# Design review: an antibody Fv against the RelE toxin

Target, the addiction module toxin RelE from Collinsella sp. AM13-34: MSVARFKVEFYDKTAEKEYLSLDGSVRAMVDKGIARLALRADEIGKPLSGLLAGCRELKFRTDGIRVIYRIRDGYFTCWFVG

Starting Fv: VH: EVQLVESGGGLVQPGGSLRLSCAASGFTISDYRIHWVRQAPGKGLEWVGWILQSDGESDYADSVKGRFTISADTSKNTAYLQMNSLRAEDTAVYYCARLASDSTYWGQGTLVTVSS VL: DIQMTQSPSSLSASVGDRVTITCRASQDLFDVLAWYQQKPGKAPKLLIYSGDDLASGVPSRFSGSGSGTDFTLTISSLQPEDFATYYCQQYFDLPYTFGQGTKVEIK

Computed backbone of the complex, before any changes:
């Protein structure tokens, strides 16, 4: 049984507001992705390049929603791009 | 250069035991999840389990729980798959691997044959 | 566990053909899906990760598409070295699971 390896935090208040404004079904999907990142953020997201070098992302079926995150000292910091 | 090399495969009777080794080079094995994946002759790939030694975490497929144990020895930079109570359906090529999204590394595999 | 269903199980094709292989997951994976190529006696080789990203050193004739539950691997113009078995693999949730494979054979 795996124990959470990373603690999650929002990048800023804007990221938190965007998360809270998601439609309930979309937010439930995002929550599932975040739960997996808490265990395996270093294995599952795709690395980004350029200005976002050092970040990773998850994409999902609902158009325009990506969870972008960075791993730092046992945390991952996330935000959303819609 | 990241490399993984499996060894220890062979012929064993049902009910027997065998330990496989996965020697790593080019990285510190305890910092990454090391997965074991097997492939029965002529069949597809089946995930067996993993260890992340730095966190003391491991997990196993239901088909091998209670019979297989994954461990690692950081001083030898090597992971191990201890297989007990072997059955004919455990016959397979066993791979060890690092399985991150953009970077995967597989060994060349070691064959385990469980036969009377 | 997340079940992965690949289709077709095998296909016959000629050099130059466009080949499409599909993979359906029993649960939403986001984009957390990989495609592997495997030749006899060799370890699997990563082709595509994150649903549509090409792994380093993989020819551009390979492409991935899809997200969620339905994913596709396309080889735009089949080459002689592409005759192999292809597997999709989800790494969204444990246990990691693979499709049953698609064998691509010479017509």
């Amino acid at each position: 049984m795996s124990v959470a390896r990373f603690k999650v935090e929002f990048y800023d208040k804007t990221a938190e507001k965007e998360y809270l404004s998601l439609d309930g079904s979309v937010r439930a999907m995002v929550d599932k992705g975040i739960a997996r990142l808490a265990l395996r953020a270093d294995e599952i997201g795709k690395p980004l390049s350029g200005l976002l070098a050092g970040c990773r992302e998850l994409k999902f079926r609902t158009d325009g929603i990506r969870v972008i995150y960075r791993i730092r000292d046992g945390y991952f910091t996330c935000w959303f791009v819609g | 250069e990241v490399q993984l090399v499996e060894s220890g495969g062979g012929l064993v009777q049902p009910g027997g035991s065998l330990r496989l080794s996965c020697a790593a080079s080019g990285f510190t094995i305890s910092d990454y999840r090391i997965h074991w994946v097997r492939q029965a002759p002529g069949k597809g790939l089946e995930w067996v389990g993993w260890i992340l030694q730095s966190d003391g975490e491991s997990d196993y497929a239901d088909s091998v729980k209670g019979r297989f144990t994954i461990s690692a020895d950081t001083s030898k930079n090597t992971a191990y798959l201890q297989m007990n109570s072997l059955r004919a359906e455990d016959t397979a090529v066993y791979y060890c691997a690092r399985l991150a999204s953009d970077s995967t590394y597989w060994g060349q595999g070691t064959l385990v044959t469980v036969s009377s | 566990d997340i079940q992965m269903t690949q289709s077709p199980s095998s296909l016959s094709a000629s050099v130059g053909d466009r080949v499409t292989i599909t993979c359906r997951a029993s649960q939403d994976l986001f984009d957390v899906l990989a495609w592997y190529q495997q030749k006899p006696g060799k370890a699997p080789k990563l082709l595509i990760y994150s649903g549509d990203d090409l792994a380093s050193g993989v020819p551009s004739r390979f492409s991935g598409s899809g997200s969620g539950t339905d994913f596709t691997l396309t080889i735009s113009s089949l080459q002689p070295e592409d005759f192999a078995t292809y597997y999709c693999q989800q790494y969204f949730d444990l246990p990691y699971t693979f499709g049953q494979g698609t064998k691509v054979e010479i017509k």

Numbering is sequential along each chain. Binder residues carry VH or VL, and all others are the target's. The site centred on a loop bearing Arg40, Asp42, Glu43, Ile44, Lys46 and Pro47. It also included Arg5, the helical Arg36, and a hydrophobic patch of Met29, Leu58 and Phe60. All structures and changes in binding were computed, not measured.

## The Arg36 helix and the central loop

Round 1 tried VH p.Asp102Trp + VL p.Asp52Tyr + VL p.Phe92Tyr, and predicted affinity fell far below that of the start. Originally, VH Asp102 lay against Pro47, VL Asp52 paired with Lys59, and VL Phe92 covered Lys32, Gly33 and Arg36. The variant could not be placed reliably, so contacts could not explain the loss.

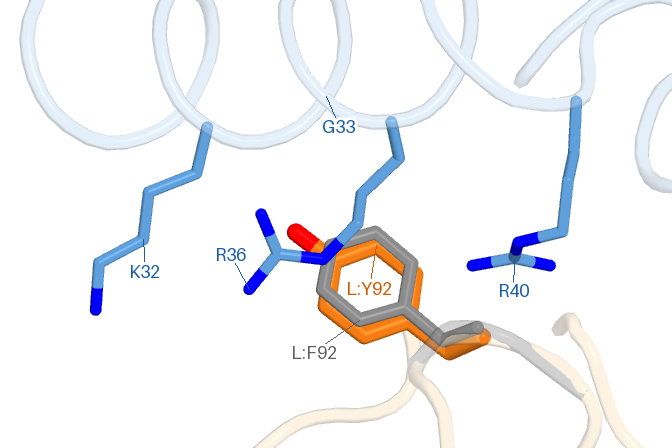
VL p.Phe92Tyr beside Lys32, Gly33, Arg36 and Arg40, with the old side chain gray, the new one orange and target residues blue. Dashes in these pictures mark polar contacts in a single prediction; a bond that most other predictions lack is treated as absent in the text.

In round 2, VH p.Leu52Val + VH p.Ser101Ala + VL p.Asp53Ser brought a predicted gain in binding and became the running best. VH Ala101 lost the serine's hydrogen bond to Gly45 but kept its backbone bond with Glu43. VL Ser53 replaced a salt bridge to Lys46 with a hydrogen bond, and VH Val52 stayed against Arg5. New neighbouring contacts, VH Ser54 with Arg5 and VH Ala100 with Glu43, suggested that the smaller side chains allowed a closer fit.

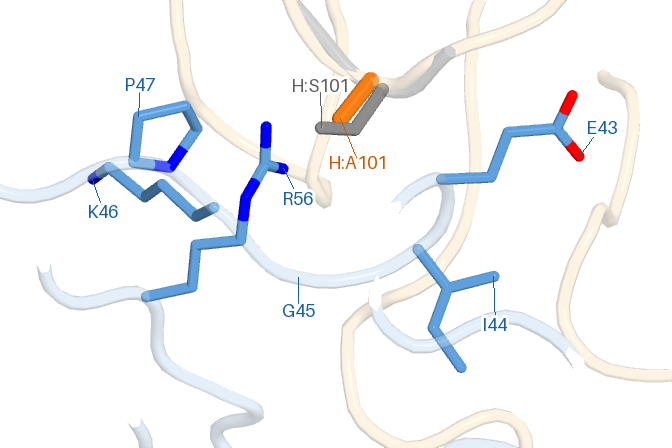
VH p.Ser101Ala beside the loop from Glu43 to Pro47.

## The hydrophobic patch

With VH p.Arg33Lys + VL p.Phe30Trp + VL p.Ser50Trp, the round 3 Fv was predicted to bind far more loosely. VH Lys33 kept the salt bridge to Asp42, and VL Trp50 reached Leu58. VL Trp30, however, lost the phenylalanine's contacts with Met29, Leu58 and Lys59. Two indoles may have been too bulky for this surface.

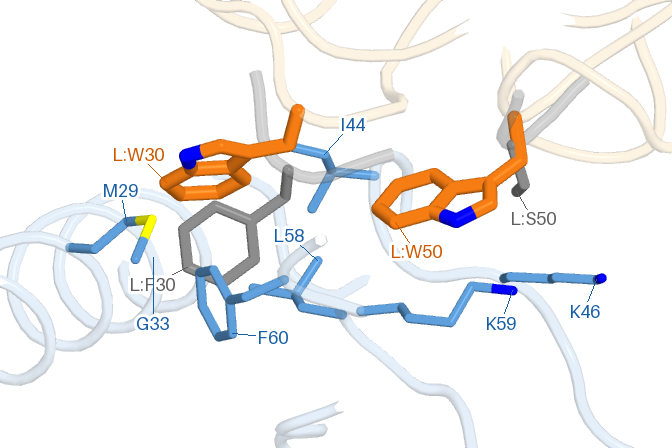
VL p.Phe30Trp + VL p.Ser50Trp with Met29, Lys46, Leu58 and Phe60.

Engineered into the running best in round 4, VH p.Leu99Val + VL p.Phe30Asp + VL p.Leu94Tyr greatly loosened modelled binding. VL Asp30 left Met29, Leu58 and Phe60 and paired with Arg36. VL Tyr94 gained a hydrogen bond to Glu43, while VH Val99 remained marginal. The new polar contacts apparently could not replace hydrophobic burial.

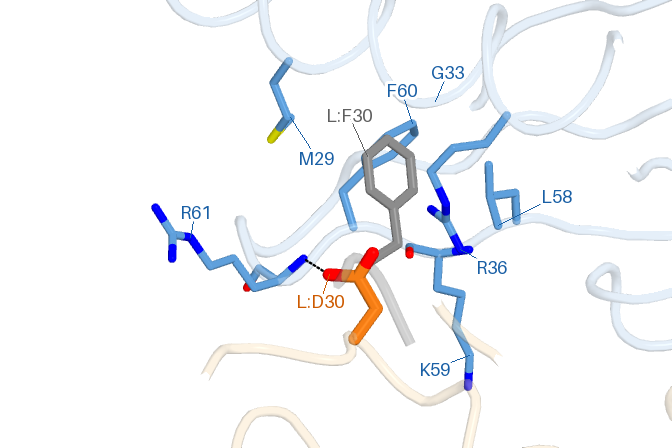
VL p.Phe30Asp with Met29, Arg36, Lys59 and Arg61.

VH p.Asp102Thr + VL p.Phe30His + VL p.Tyr91Pro, applied in round 5, yielded a far looser predicted binder. The swaps removed an acid then paired with Arg56, the phenyl ring on the patch and a ring against Ile44. No dependable model of the complex emerged, leaving the cause unresolved.

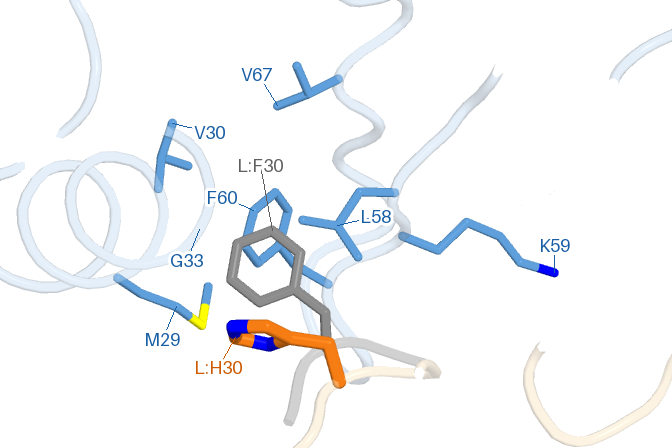
VL p.Phe30His with Met29, Leu58 and Phe60.

## Around Arg40 and Glu43

Following VL p.Val32Thr + VL p.Tyr49Arg + VL p.Tyr96Phe in round 6, predicted affinity was maintained, and the swaps were not kept. VL Thr32 only grazed Ile44, and VL Arg49 stayed peripheral. VL Phe96 still rested on Arg40 but lost hydrogen bonds to Arg40 and Glu43, suggesting that the tyrosine hydroxyl was dispensable.

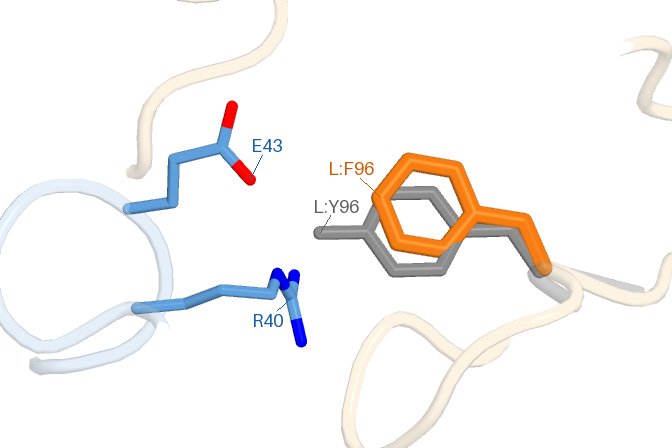
VL p.Tyr96Phe beside Arg40 and Glu43.

For round 7, the computed consequence of VH p.Arg33Asn + VH p.Glu57Gln + VL p.Phe30Gly was a loss of binding. VH Asn33 gave up the Asp42 salt bridge for hydrogen bonds to Arg5 and Glu43, and VH Gln57 bonded to Ser2 instead of Val3. VL Gly30 made no lasting contact and the Fv shifted, plausibly because nothing anchored it to the patch.

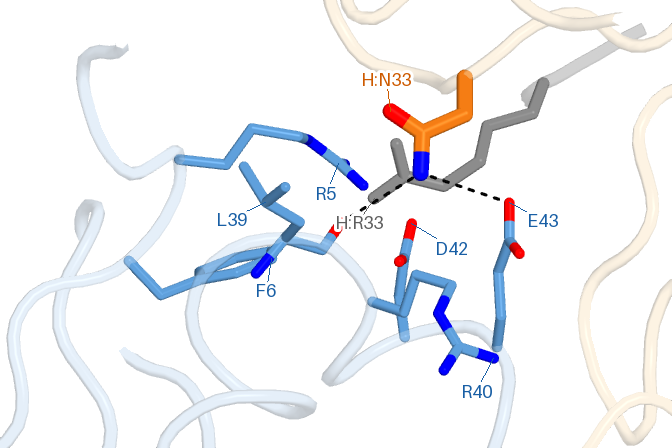
VH p.Arg33Asn with Arg5, Leu39, Asp42 and Glu43.

With VH p.Asp31Asn + VH p.Glu57Gln + VL p.Tyr96Leu, the round 8 design was predicted to bind more tightly and became the running best. The backbone of VH Asn31 gained a hydrogen bond to Ser2. Yet VH Gln57 let go of Val3, and VL Leu96 lost the tyrosine's hydrogen bonds and merely brushed Arg40. These contacts did not readily explain the gain.

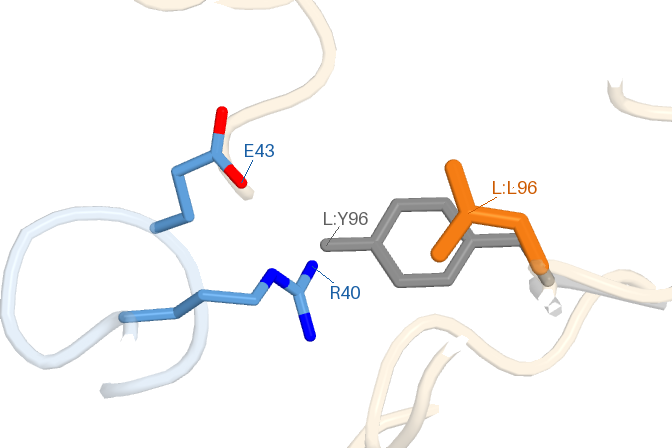
VL p.Tyr96Leu beside Arg40 and Glu43.

Introduced in round 9, VL p.Asp28Gly + VL p.Tyr49Phe + VL p.Tyr91Ser preserved modelled binding without displacing the running best. The first two positions had only glancing contacts. VL Ser91 lost the packing against Ile44 but kept its backbone bond to Arg40 and added a side-chain one, perhaps an even trade.

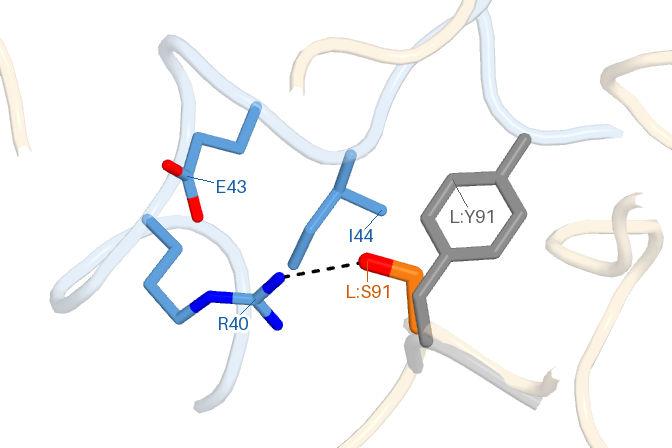
VL p.Tyr91Ser with Arg40, Glu43 and Ile44.

VL p.Asp31Gln + VL p.Ser53Lys + VL p.Tyr91Phe, applied in round 10, gave a much looser predicted binder. VL Gln31 lost the backbone hydrogen bond with Lys59, and VL Lys53 put a positive charge beside Lys46, where serine had hydrogen-bonded. Both seemed likelier causes than VL Phe91, which kept the tyrosine's contacts and added Glu43.

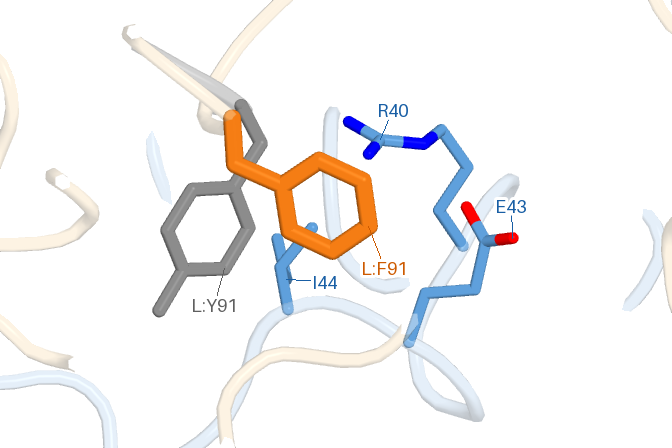
VL p.Tyr91Phe with Arg40, Glu43 and Ile44.

## The central loop and the patch

After VH p.His35Thr + VH p.Asp55Ser + VH p.Ala101Leu in round 11, predicted affinity decreased. VH Thr35 lost the histidine's hydrogen bond to Glu43, and VH Leu101 met Pro47 but lost its backbone bond to that same glutamate. VH Ser55 dropped the contact with Ala4. A weaker hold on Glu43 was a plausible cause.

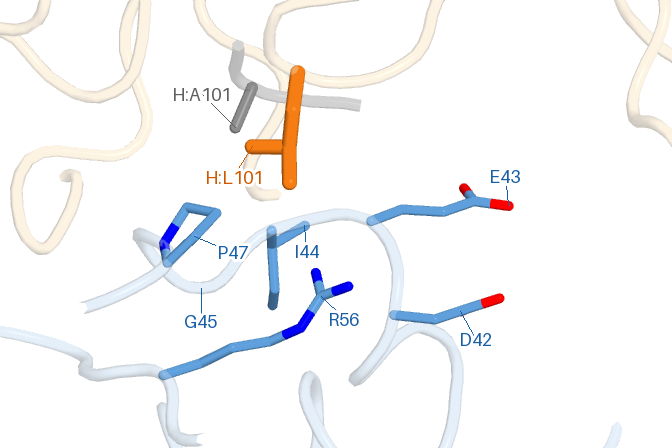
VH p.Ala101Leu with Glu43, Gly45 and Pro47.

In round 12, VH p.Arg33Gly + VL p.Phe30Leu + VL p.Tyr91Phe produced a computed gain in binding and became the running best. VH Gly33 gave up the arginine's hold on Leu39, Arg40 and Glu43, but apparently made room for VH Trp50, which now engaged all three. VL Leu30 lost Gly33 yet still covered Met29, Leu58 and Phe60, and VL Phe91 added packing against Glu43. No single swap could be credited.

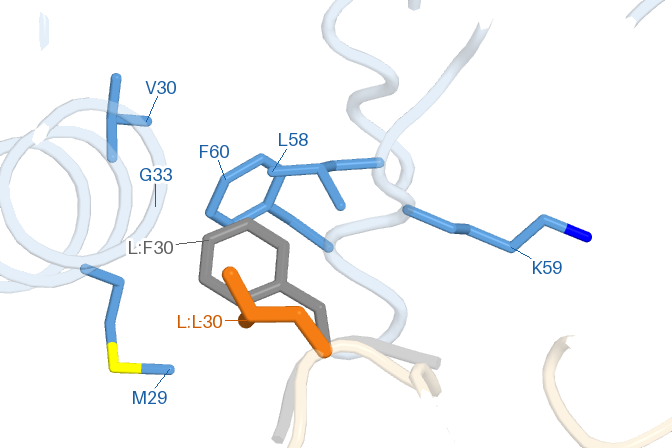
VL p.Phe30Leu with Met29, Gly33, Leu58 and Phe60.

## Arg5 and the surroundings of Ile44

With VH p.Asp55Lys + VH p.Ser58Thr + VL p.Val32Ala, the round 13 Fv was predicted to bind more loosely. VH Lys55 still lay against Arg5 but could not form the aspartate's salt bridge. VL Ala32 scarcely reached Ile44, where valine had packed, and VH Thr58 stayed off the target. Either lost interaction could have mattered.

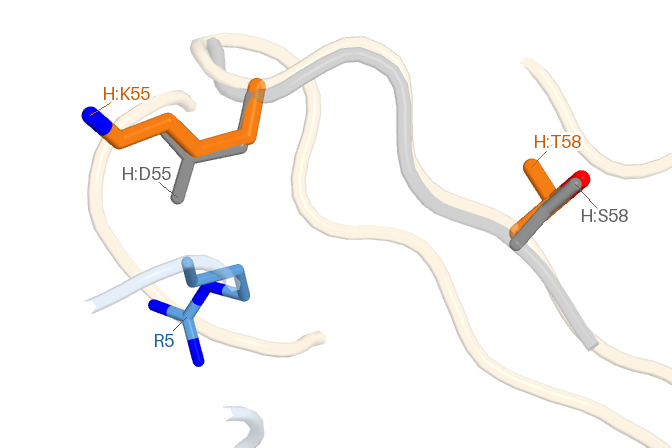
VH p.Asp55Lys + VH p.Ser58Thr with Arg5.

Built into the running best in round 14, VH p.Asp55Lys + VH p.Ala100Gln + VH p.Thr104Asn preserved predicted binding and was not kept. The Arg5 salt bridge vanished again, and VH Asn104 made no steady contact. Unlike the marginal alanine, VH Gln100 bonded to the Asp42 backbone and leaned on Glu43. Either this compensated or the bridge was worth little.

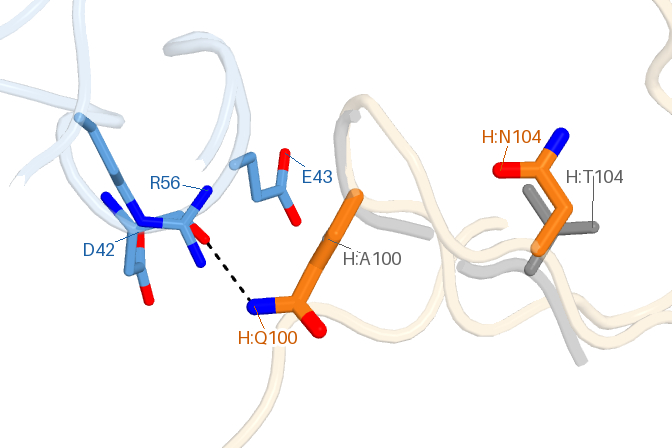
VH p.Ala100Gln + VH p.Thr104Asn with Asp42, Glu43 and Arg56.

VH p.Asp55Ser + VL p.Val32Pro + VL p.Phe91Tyr, applied in round 15, yielded a predicted equivalent of the running best, which stayed in place. VH Ser55 touched Arg5 without a salt bridge, and VL Tyr91 lost the packing against Glu43. VL Pro32 kept Ile44 and added Leu58, nonpolar contact that may have offset those losses.

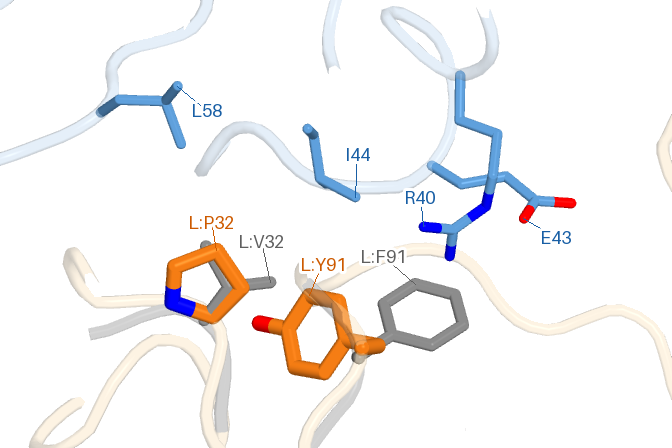
VL p.Phe91Tyr + VL p.Val32Pro with Arg40, Glu43, Ile44 and Leu58.

Following VH p.Ala100Ile + VH p.Ala101Val + VH p.Asp102Leu in round 16, predicted affinity dropped sharply. All three positions kept their contacts, and VH Val101 added Ile44, although VH Trp50 lost its hydrogen bond to Glu43. This hardly explained so large a loss. A bulky, greasy CDR-H3 may have been a poor match for the target's charged loop.

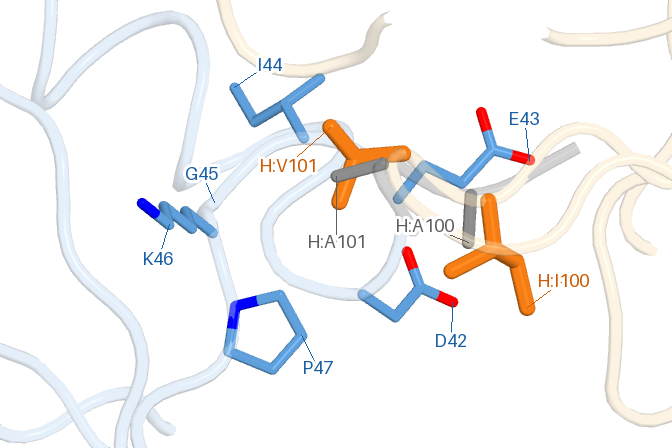
VH p.Ala101Val + VH p.Ala100Ile beside the loop from Asp42 to Pro47.

## The whole interface

The overall best was the round 12 design, carrying the swaps of rounds 2, 8 and 12. Its interface was modelled with confidence, and its predicted binding was far better than that of the start.

Final Fv: VH: EVQLVESGGGLVQPGGSLRLSCAASGFTISNYGIHWVRQAPGKGLEWVGWIVQSDGQSDYADSVKGRFTISADTSKNTAYLQMNSLRAEDTAVYYCARLAADSTYWGQGTLVTVSS VL: DIQMTQSPSSLSASVGDRVTITCRASQDLLDVLAWYQQKPGKAPKLLIYSGDSLASGVPSRFSGSGSGTDFTLTISSLQPEDFATYYCQQFFDLPLTFGQGTKVEIK

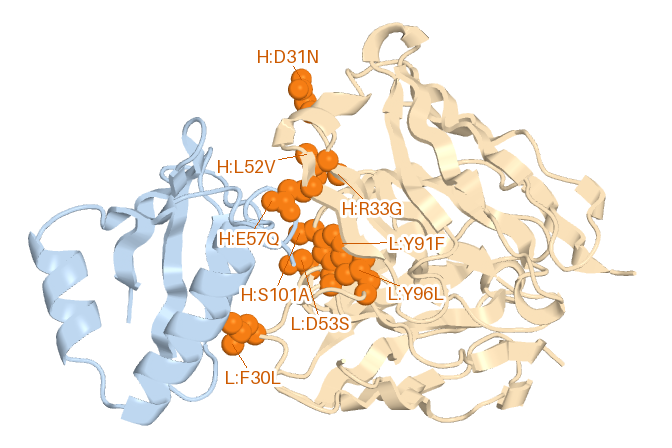
The final complex, with the target pale blue, the binder pale orange and side chains that differ from the start as orange spheres.

Because swaps always came in groups, preferences at single positions are inferences. The predictions favored a medium-sized hydrophobe, Leu or Phe, at VL 30 against Met29, Leu58 and Phe60. Around Glu43 they favored VH His35 and VH Trp50 as hydrogen-bond donors, with small residues at VH 33 and VH 101. VL Val32 and VL Phe91 covered Ile44, while VL Phe92 and VL Asp93 met Arg36. A small, neutral serine at VL 53 suited Lys46. The VL Tyr96 hydroxyl and the Arg5 salt bridge appeared negotiable.

The predictions disfavored designs with Trp, Asp, His or Gly at VL 30, lysine facing Lys46, or larger hydrophobes at VH 101. They also favored keeping VH Asp102 by Pro47, since every round that replaced it brought a large predicted loss.